# A nanobody interface on a bacterial nucleotidyltransferase domain

A tryptophan on a surface helix, with a phenylalanine directly after it, gives this site its character: a broad aromatic patch beside charged ground. The target is a nucleotidyltransferase domain-containing protein from an alphaproteobacterium, and the binder is a nanobody. All structures and outcomes here are computed; no measured affinity supports them.

Target sequence: MPEPDLSLVREFKRRAEAALPGRIAKVVLYGSRARNDARPDSDWDVAVFVHGKPAAHEQDALSDIGFDLLMEVGEHIHPIALDTARAEEDSWFMETVRRDGRAA

Starting nanobody: EVQLVESGGGVVQPGGSLRLSCVASRITYIIEIVAWYRQTPGNQRDWLATIIGPDETFYADSVKGRFTVSRDNAKNTVYLQMNSLRPEDTALYYCRDMNEGYWGQGTLVTVSS

Co-folded model of the target and the binder:
Amino acid sequence: MPEPDLSLVREFKRRAEAALPGRIAKVVLYGSRARNDARPDSDWDVAVFVHGKPAAHEQDALSDIGFDLLMEVGEHIHPIALDTARAEEDSWFMETVRRDGRAA
Amino acid sequence: EVQLVESGGGVVQPGGSLRLSCVASRITYIIEIVAWYRQTPGNQRDWLATIIGPDETFYADSVKGRFTVSRDNAKNTVYLQMNSLRPEDTALYYCRDMNEGYWGQGTLVTVSS
Repeated sequence: MPEPDLSLVREFKRRAEAALPGRIAKVVLYGSRARNDARPDSDWDVAVFVHGKPAAHEQDALSDIGFDLLMEVGEHIHPIALDTARAEEDSWFMETVRRDGRAA
Repeated sequence: EVQLVESGGGVVQPGGSLRLSCVASRITYIIEIVAWYRQTPGNQRDWLATIIGPDETFYADSVKGRFTVSRDNAKNTVYLQMNSLRPEDTALYYCRDMNEGYWGQGTLVTVSS
């Protein structure tokens, strides 16, 4: 299978780290883009693991970065902020991220 | 293939309330993380609220205190309760399954006198 192109997600991560200094532990592409079964117009699903419980203003900041990139390159990015402590949860969502995810 | 289905939109006067619902098209599909968005013409979909698991919730500042997201696990349904509605809340409202990226088709909310 071809590897997904992570250049967009790495730019997202760079901006996220600048906007939320010291908060970002890991940025992971998941969903159809990570599985390489996306259509050309598919969204980019991005899990943003932060240190401790995410705050609403952090989710807002990540969503704003997604909007900026939409306006710049036409790609829809949907970030979700998650406590990094959740990465090992026995849950359907975390299993999907561990199975399919691609760290940026 | 799973689709999400929003319902509960309609026309309401300012100060009014509406309750939106989001349900998966397959009864066995578990909606674990759901985000609500809204969209006005010519704009991107704006994030409003997220529910993770049974009760962990987050809200955008524009709706905090007015909107409440909840779920009924027995019905595998997520709700958005919208109170104190304003004309600027007029939009097409979407739920999104954050696991698999499924969207609903949207339900229209119009707030006008």

Numbering runs sequentially along each chain, not by an antibody scheme. The aromatic pair is W92 and F93 of the target. Around it lie I80 and H78, the acidic residues D43, D45 and E89, and the basic residues R35 and R86. In the starting model, binder E32 and I33 (CDR1) and N99 (CDR3) meet the aromatic pair, E56 (CDR2) pairs with R86, and R96 (CDR3) pairs with D43 and D45.

## The aromatic pair, W92 and F93

The first design carries N99V. Binder N99 sits in CDR3 and rests its polar side chain against target W92 and F93. In the presence of N99V, predicted binding to the target appears enhanced, and V99 is carried forward. The new side chain keeps its contact with F93. A likely reason is that a nonpolar group suits an aromatic surface better than an amide does.

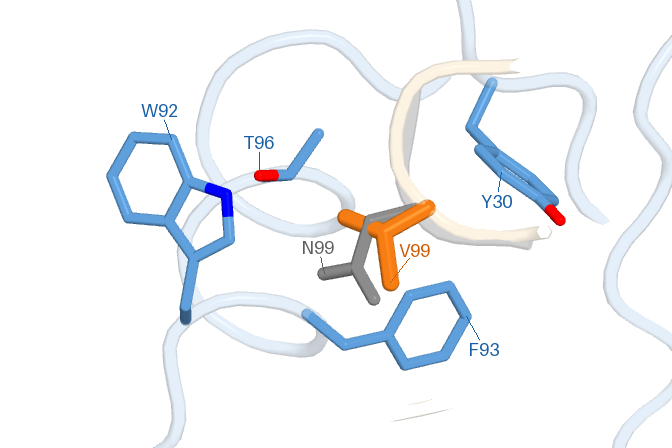
Close-up of N99V, with the old side chain in gray, the new one in orange and target residues Y30, W92, F93 and T96 in blue. Throughout, dashed lines are the polar contacts of just the one model drawn; only those that persist from model to model count as bonds in the text.

The next design combines I33V, I52F, V99Y and E100Q. Binder I33 packs against target I80 and F93, I52 (CDR2) against I80, and V99 against F93, while E100 only grazes W92. Predicted binding with the four substitutions worsens sharply, and the best design so far stays as it was. The model finds no dependable placement for any of the four new side chains. Added bulk at 52 and 99 may be hard to accommodate, but the substitutions are not separated.

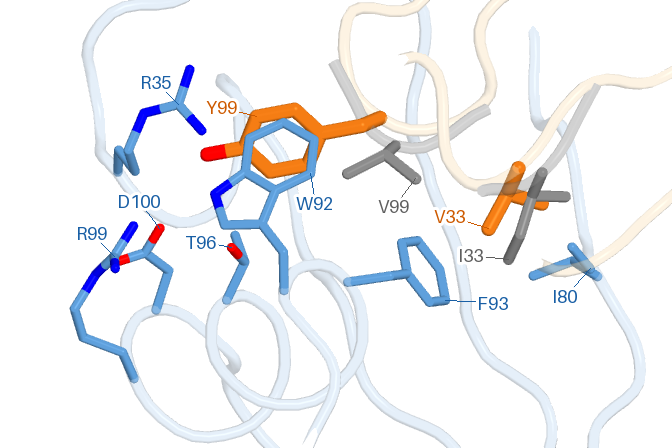
Close-up of V99Y and I33V, with target residues including R35, I80, W92, F93 and T96.

## The CDR2 face, from P54 to R86

Four substitutions come together again: E32I, I52M, E56I and F58M. Binder E32 lies near the like-charged E89 of the target, yet hydrogen-bonds to S91 and to the backbone of F93 and packs on the F93 ring. I52 touches I80, E56 forms a salt bridge with R86, and F58 covers P54 and Q59. Scored computationally, this variant earns a strongly detrimental verdict and is set aside. Its pose is unreliable, so no new contacts can be read. Replacing two acidic side chains with isoleucine removes polar and charged partners, which plausibly contributes.

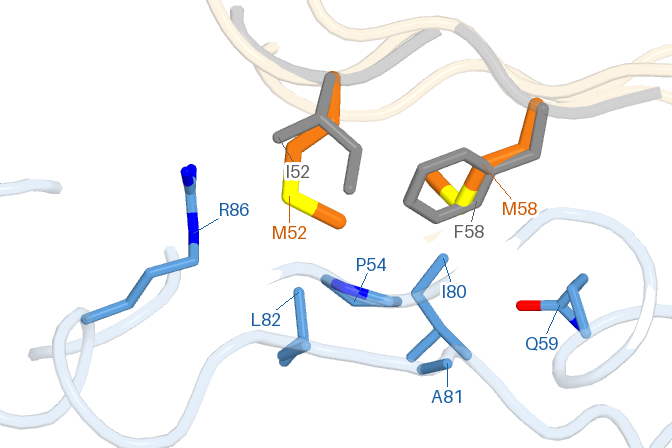
Close-up of F58M and I52M, laid onto the earlier design's pose, with target residues P54, Q59, I80, A81, L82 and R86.

A smaller change to the same loop pairs T50E with F58L. Binder T50 makes only marginal contact with target I80; F58 still covers P54 and Q59. The predicted binding outcome for T50E with F58L, measured against the best design so far, is a loss, and neither substitution is kept. E50 reaches only the fringes of Q59, I80 and A81, while L58 shifts to A55 and A56. An acidic group beside largely nonpolar neighbors is a possible cost, though the two effects cannot be told apart.

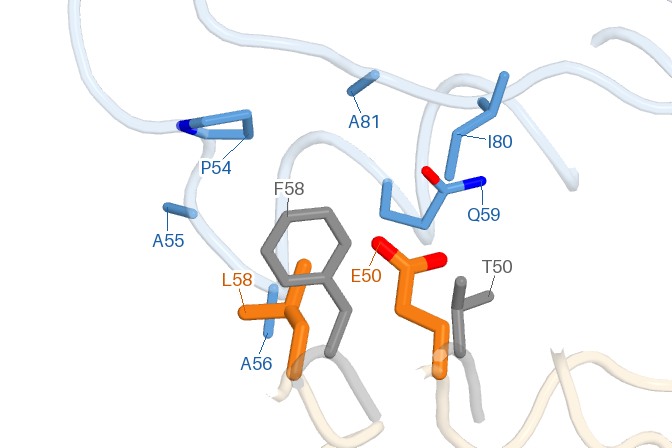
Close-up of F58L and T50E, with target residues P54, A55, A56, Q59, I80 and A81.

## CDR1 and CDR3 around the aromatic pair

The next design carries I30R and I33V, both in CDR1. Binder I30 has no lasting contact with the target, whereas I33 packs on I80 and F93. For this pair, predicted binding to the target is higher, and both substitutions join the best design so far. R30 comes only loosely near W92, V33 keeps F93 but not I80, and V99 now also reaches T96. These modest shifts do not fully explain the gain, which belongs to the pair.

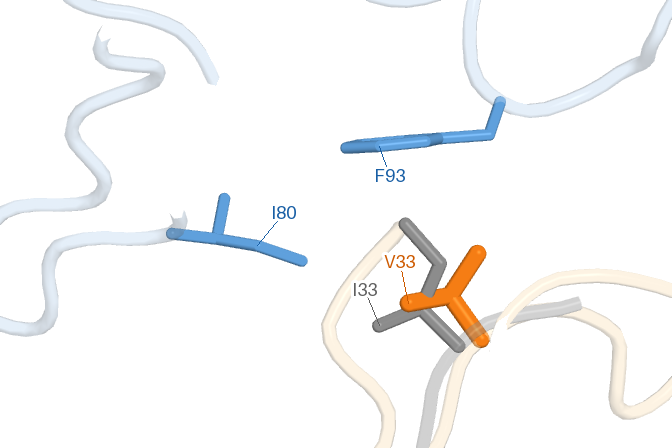
Close-up of I33V, with target residues I80 and F93.

Attention returns to CDR3 with V99Q. Binder V99 now packs on target W92, F93 and T96. In the presence of V99Q, predicted binding appears diminished, so V99 remains. Q99 holds only F93, and the neighboring E100 loses its packing on W92. The polar amide is probably a poorer match for this aromatic surface.

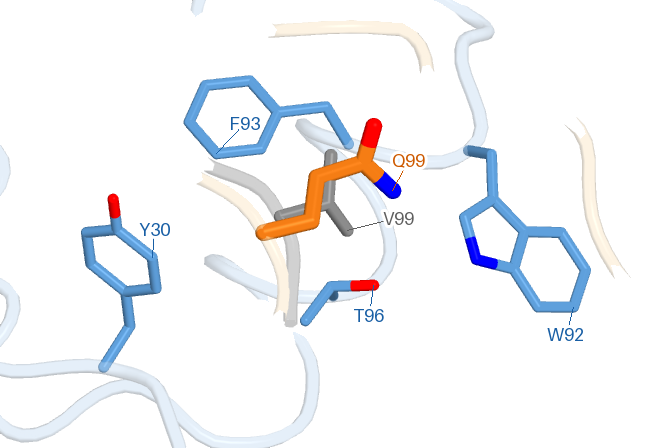
Close-up of V99Q, with target residues Y30, W92, F93 and T96.

R30S is then tried together with M98Q. Binder R30 skims W92, and M98 in CDR3 uses its backbone to hydrogen-bond to target Y30. Predicted binding with R30S and M98Q holds at about the same level, and the best design so far is left unchanged. S30 has no stable partner; Q98 keeps the backbone bond and adds a side-chain hydrogen bond to the backbone of H78. That gain may be offset by the packing V99 loses on W92.

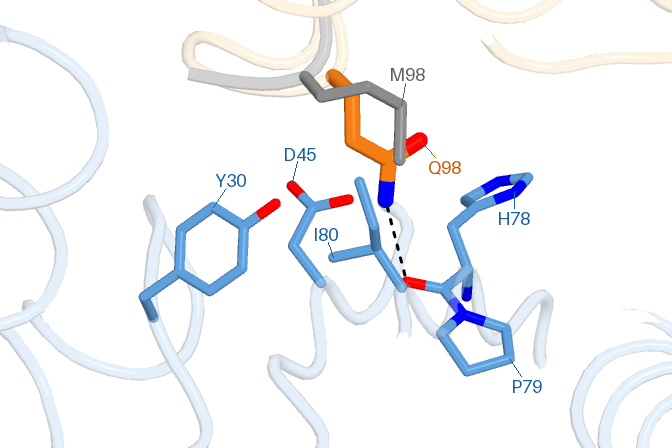
Close-up of M98Q, with target residues Y30, D45, H78, P79 and I80.

V99M keeps position 99 nonpolar but makes it longer. The valine it replaces packs on target W92, F93 and T96. Scored as a computed variant, V99M receives a detrimental verdict and is not carried forward. M99 touches the same three residues, and E100 gains a salt bridge with R35, but both Y29 and E100 of the binder lose packing on W92. The longer side chain may disturb its neighbors.

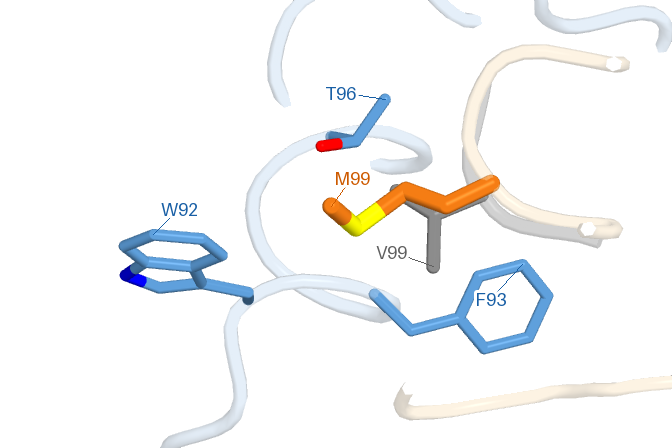
Close-up of V99M, with target residues W92, F93 and T96.

## R86 and the CDR3 tip

E56W tests the CDR2 position that faces target R86, where the glutamate forms a salt bridge. The predicted outcome for E56W, with the best design so far as the point of comparison, is a large loss, and E56 stays. The tryptophan has no trustworthy placement. It is much bulkier and carries no negative charge to pair with the arginine, a likely cause.

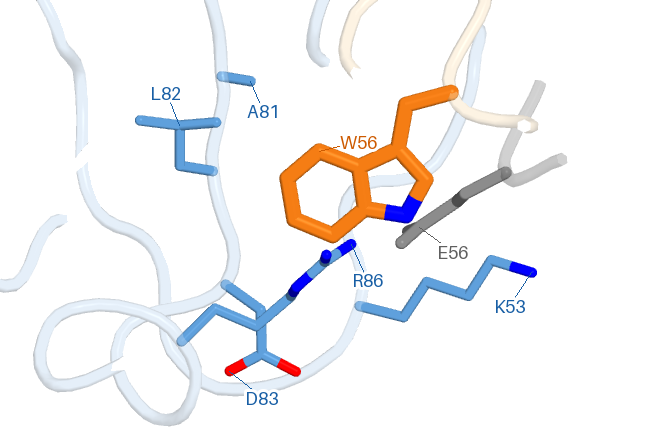
Close-up of E56W, with target residues K53, A81, L82, D83 and R86.

V99F offers an aromatic ring where binder V99 packs on target W92, F93 and T96. For V99F, predicted binding to the target is far lower, and valine is retained. The modelled interface is no longer well defined. The ring is probably too large for the space valine occupies, despite its aromatic neighbors.

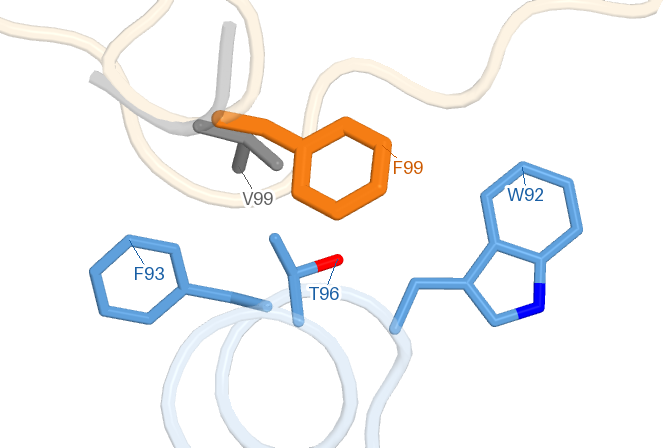
Close-up of V99F, with target residues W92, F93 and T96.

At the tip of CDR3, E100D is combined with G101R. Binder E100 packs on target W92; G101 has no persistent contact. In the presence of both substitutions, predicted binding appears greatly diminished, and the best design so far keeps E100 and G101. Neither new side chain can be placed with confidence. Swapping glycine for a large arginine may strain the interface, but a share of the loss could belong to E100D.

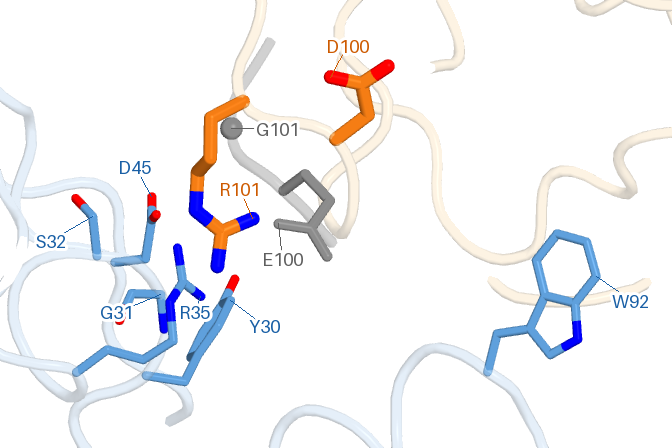
Close-up of E100D and G101R, with target residues Y30, G31, S32, R35, D45 and W92.

## From the P54 surface to H78

F58M now appears alone. Binder F58 packs on target P54. Predicted binding with F58M improves by a large margin, and M58 enters the best design so far. M58 spans P54, A56 and Q59; elsewhere, M98 gains I80 and E100 gains a salt bridge with R35. A flexible nonpolar chain may follow this shallow surface better than a rigid ring.

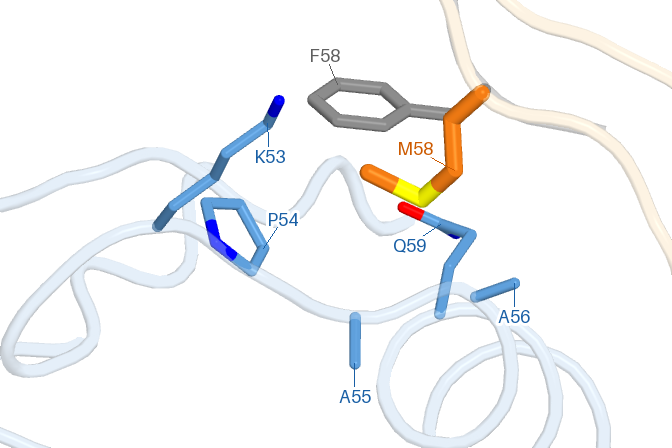
Close-up of F58M, with target residues K53, P54, A55, A56 and Q59.

Y29H and R96P come as a pair. Binder Y29 packs on W92, while R96 forms salt bridges with D43 and D45 and packs on H78. Scored in the model, the pair earns a beneficial verdict and is carried forward. H29 has no lasting contact and P96 keeps only H78; E32 gains a hydrogen bond to the backbone of W92, and Y37 gains packing on F67. With two salt bridges given up, the contacts do not explain the gain.

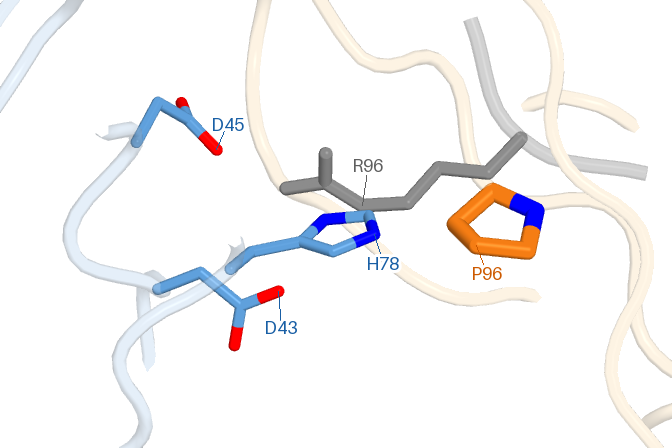
Close-up of R96P, with target residues D43, D45 and H78.

T50P revisits CDR2, where binder T50 barely meets target I80. The predicted outcome for T50P, compared with the best design so far, is a large loss, and T50 stays. P50 makes no stable contact, and framework hydrogen bonds from Y37 to H78 and from Q44 to D68 disappear. Since proline restricts the backbone, the harm may come from a shifted loop rather than the lost side chain.

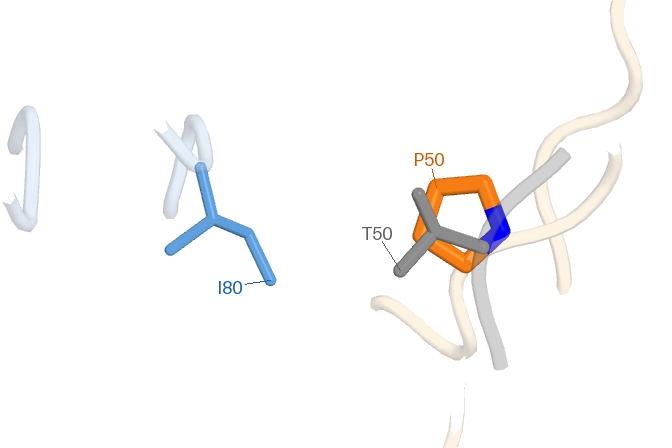
Close-up of T50P, with target residue I80.

Four positions then change at once: M58L, P96R, M98Q and V99I. Binder M58 packs on A56 and Q59, P96 on H78, and V99 on F93; M98 packs on H78 and I80 and makes its backbone hydrogen bond to target Y30. For this combination, predicted binding is far lower, and none of it is kept. R96 regains its salt bridges with D43 and D45, and I99 covers W92, F93 and T96, but L58 leaves Q59 and Q98 retains only the backbone bond. Losing nonpolar packing at 98 may matter, although the cause cannot be assigned.

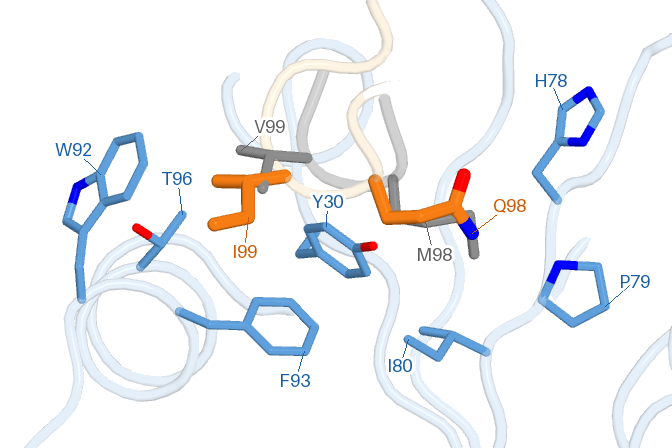
Close-up of V99I and M98Q, with target residues Y30, H78, P79, I80, W92, F93 and T96.

## The charged edge, R86 and E89

E56Q keeps nearly the same shape as the glutamate that pairs with target R86 but removes its charge. In the presence of E56Q, predicted binding appears diminished, and E56 remains. Q56 still hydrogen-bonds to R86, while E32 loses its bond to the backbone of W92. A neutral partner probably holds an arginine less strongly than a charged one.

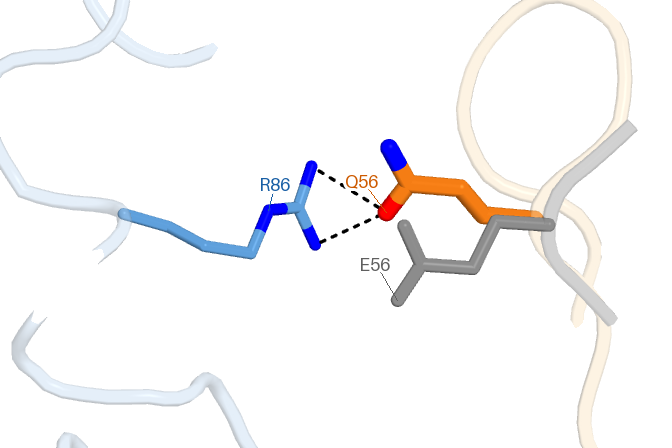
Close-up of E56Q, with target residue R86.

The next design joins R30Y, E32Y, M58L and G101S. Binder R30 packs on W92. E32 sits by the like-charged E89 while bonding to S91 and to the backbones of W92 and F93, and packing on both aromatic residues. M58 covers A56 and Q59, and G101 lies at the margin of D43 and D45. Predicted binding with the four substitutions improves, and all become part of the best design so far.

Y30 has no stable contact. Y32 hydrogen-bonds to E89 and packs on E89, S91 and F93; L58 covers P54, A55 and A56; S101 packs on D43 and H78 and hydrogen-bonds to D45 and H78. Relief of the charge clash at E89 is a plausible contributor, but the gain belongs to the group.

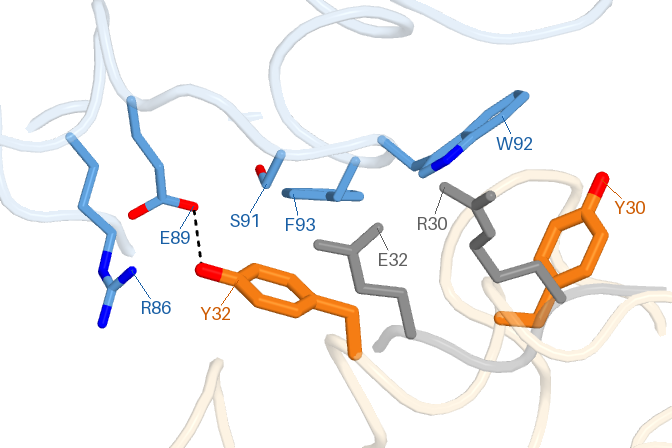
Close-up of E32Y and R30Y, with target residues R86, E89, S91, W92 and F93.

## The complete interface

This last design is the overall best, and its predicted binding is far better than that of the start. It differs by Y29H, I30Y, E32Y, I33V, F58L, R96P, N99V and G101S.

Final nanobody: EVQLVESGGGVVQPGGSLRLSCVASRITHYIYVVAWYRQTPGNQRDWLATIIGPDETLYADSVKGRFTVSRDNAKNTVYLQMNSLRPEDTALYYCPDMVESYWGQGTLVTVSS

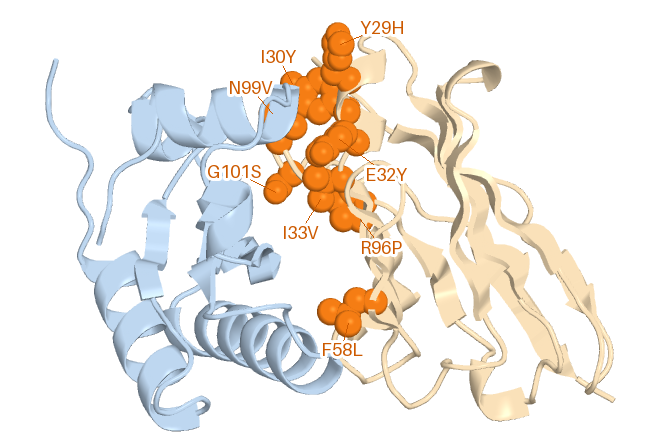
The whole final complex, with the target in pale blue, the binder in pale orange and the side chains that differ from the start as orange spheres.

## What this target wants from a binder

The predictions favor an acidic side chain at binder position 56, facing target R86. Glutamine and tryptophan there both fare worse on their own, so charge appears to matter as well as hydrogen bonding. E100 also pairs with R35 in the final model; its replacements fail only in combinations, which makes the case for keeping it suggestive.

Near W92 and F93, position 99 favors compact, nonpolar valine. Asparagine and glutamine are less favorable, as are the longer methionine and the bulky phenylalanine. Valine is not among the main contacts of the final model, so its benefit may be partly indirect. At position 32, tyrosine can meet both E89 and F93 without bringing a second negative charge, though its advantage is not isolated.

Against P54, A55 and A56, position 58 favors a flexible nonpolar side chain. Methionine clearly outperforms phenylalanine in a direct comparison; leucine appears in both favorable and unfavorable combinations, so its rank against methionine is open. Around H78 and the acidic D43 and D45, the final model uses P96, the nonpolar M98 and the small, polar S101. The salt bridges of R96 are evidently not essential in this setting.

What to avoid follows from the same comparisons: neutralizing position 56, putting bulk or an amide at 99, and placing proline at 50, where even a residue with little contact seems to support the loop. Large groups at 52 and 101 are also doubtful, but they were seen only alongside other substitutions.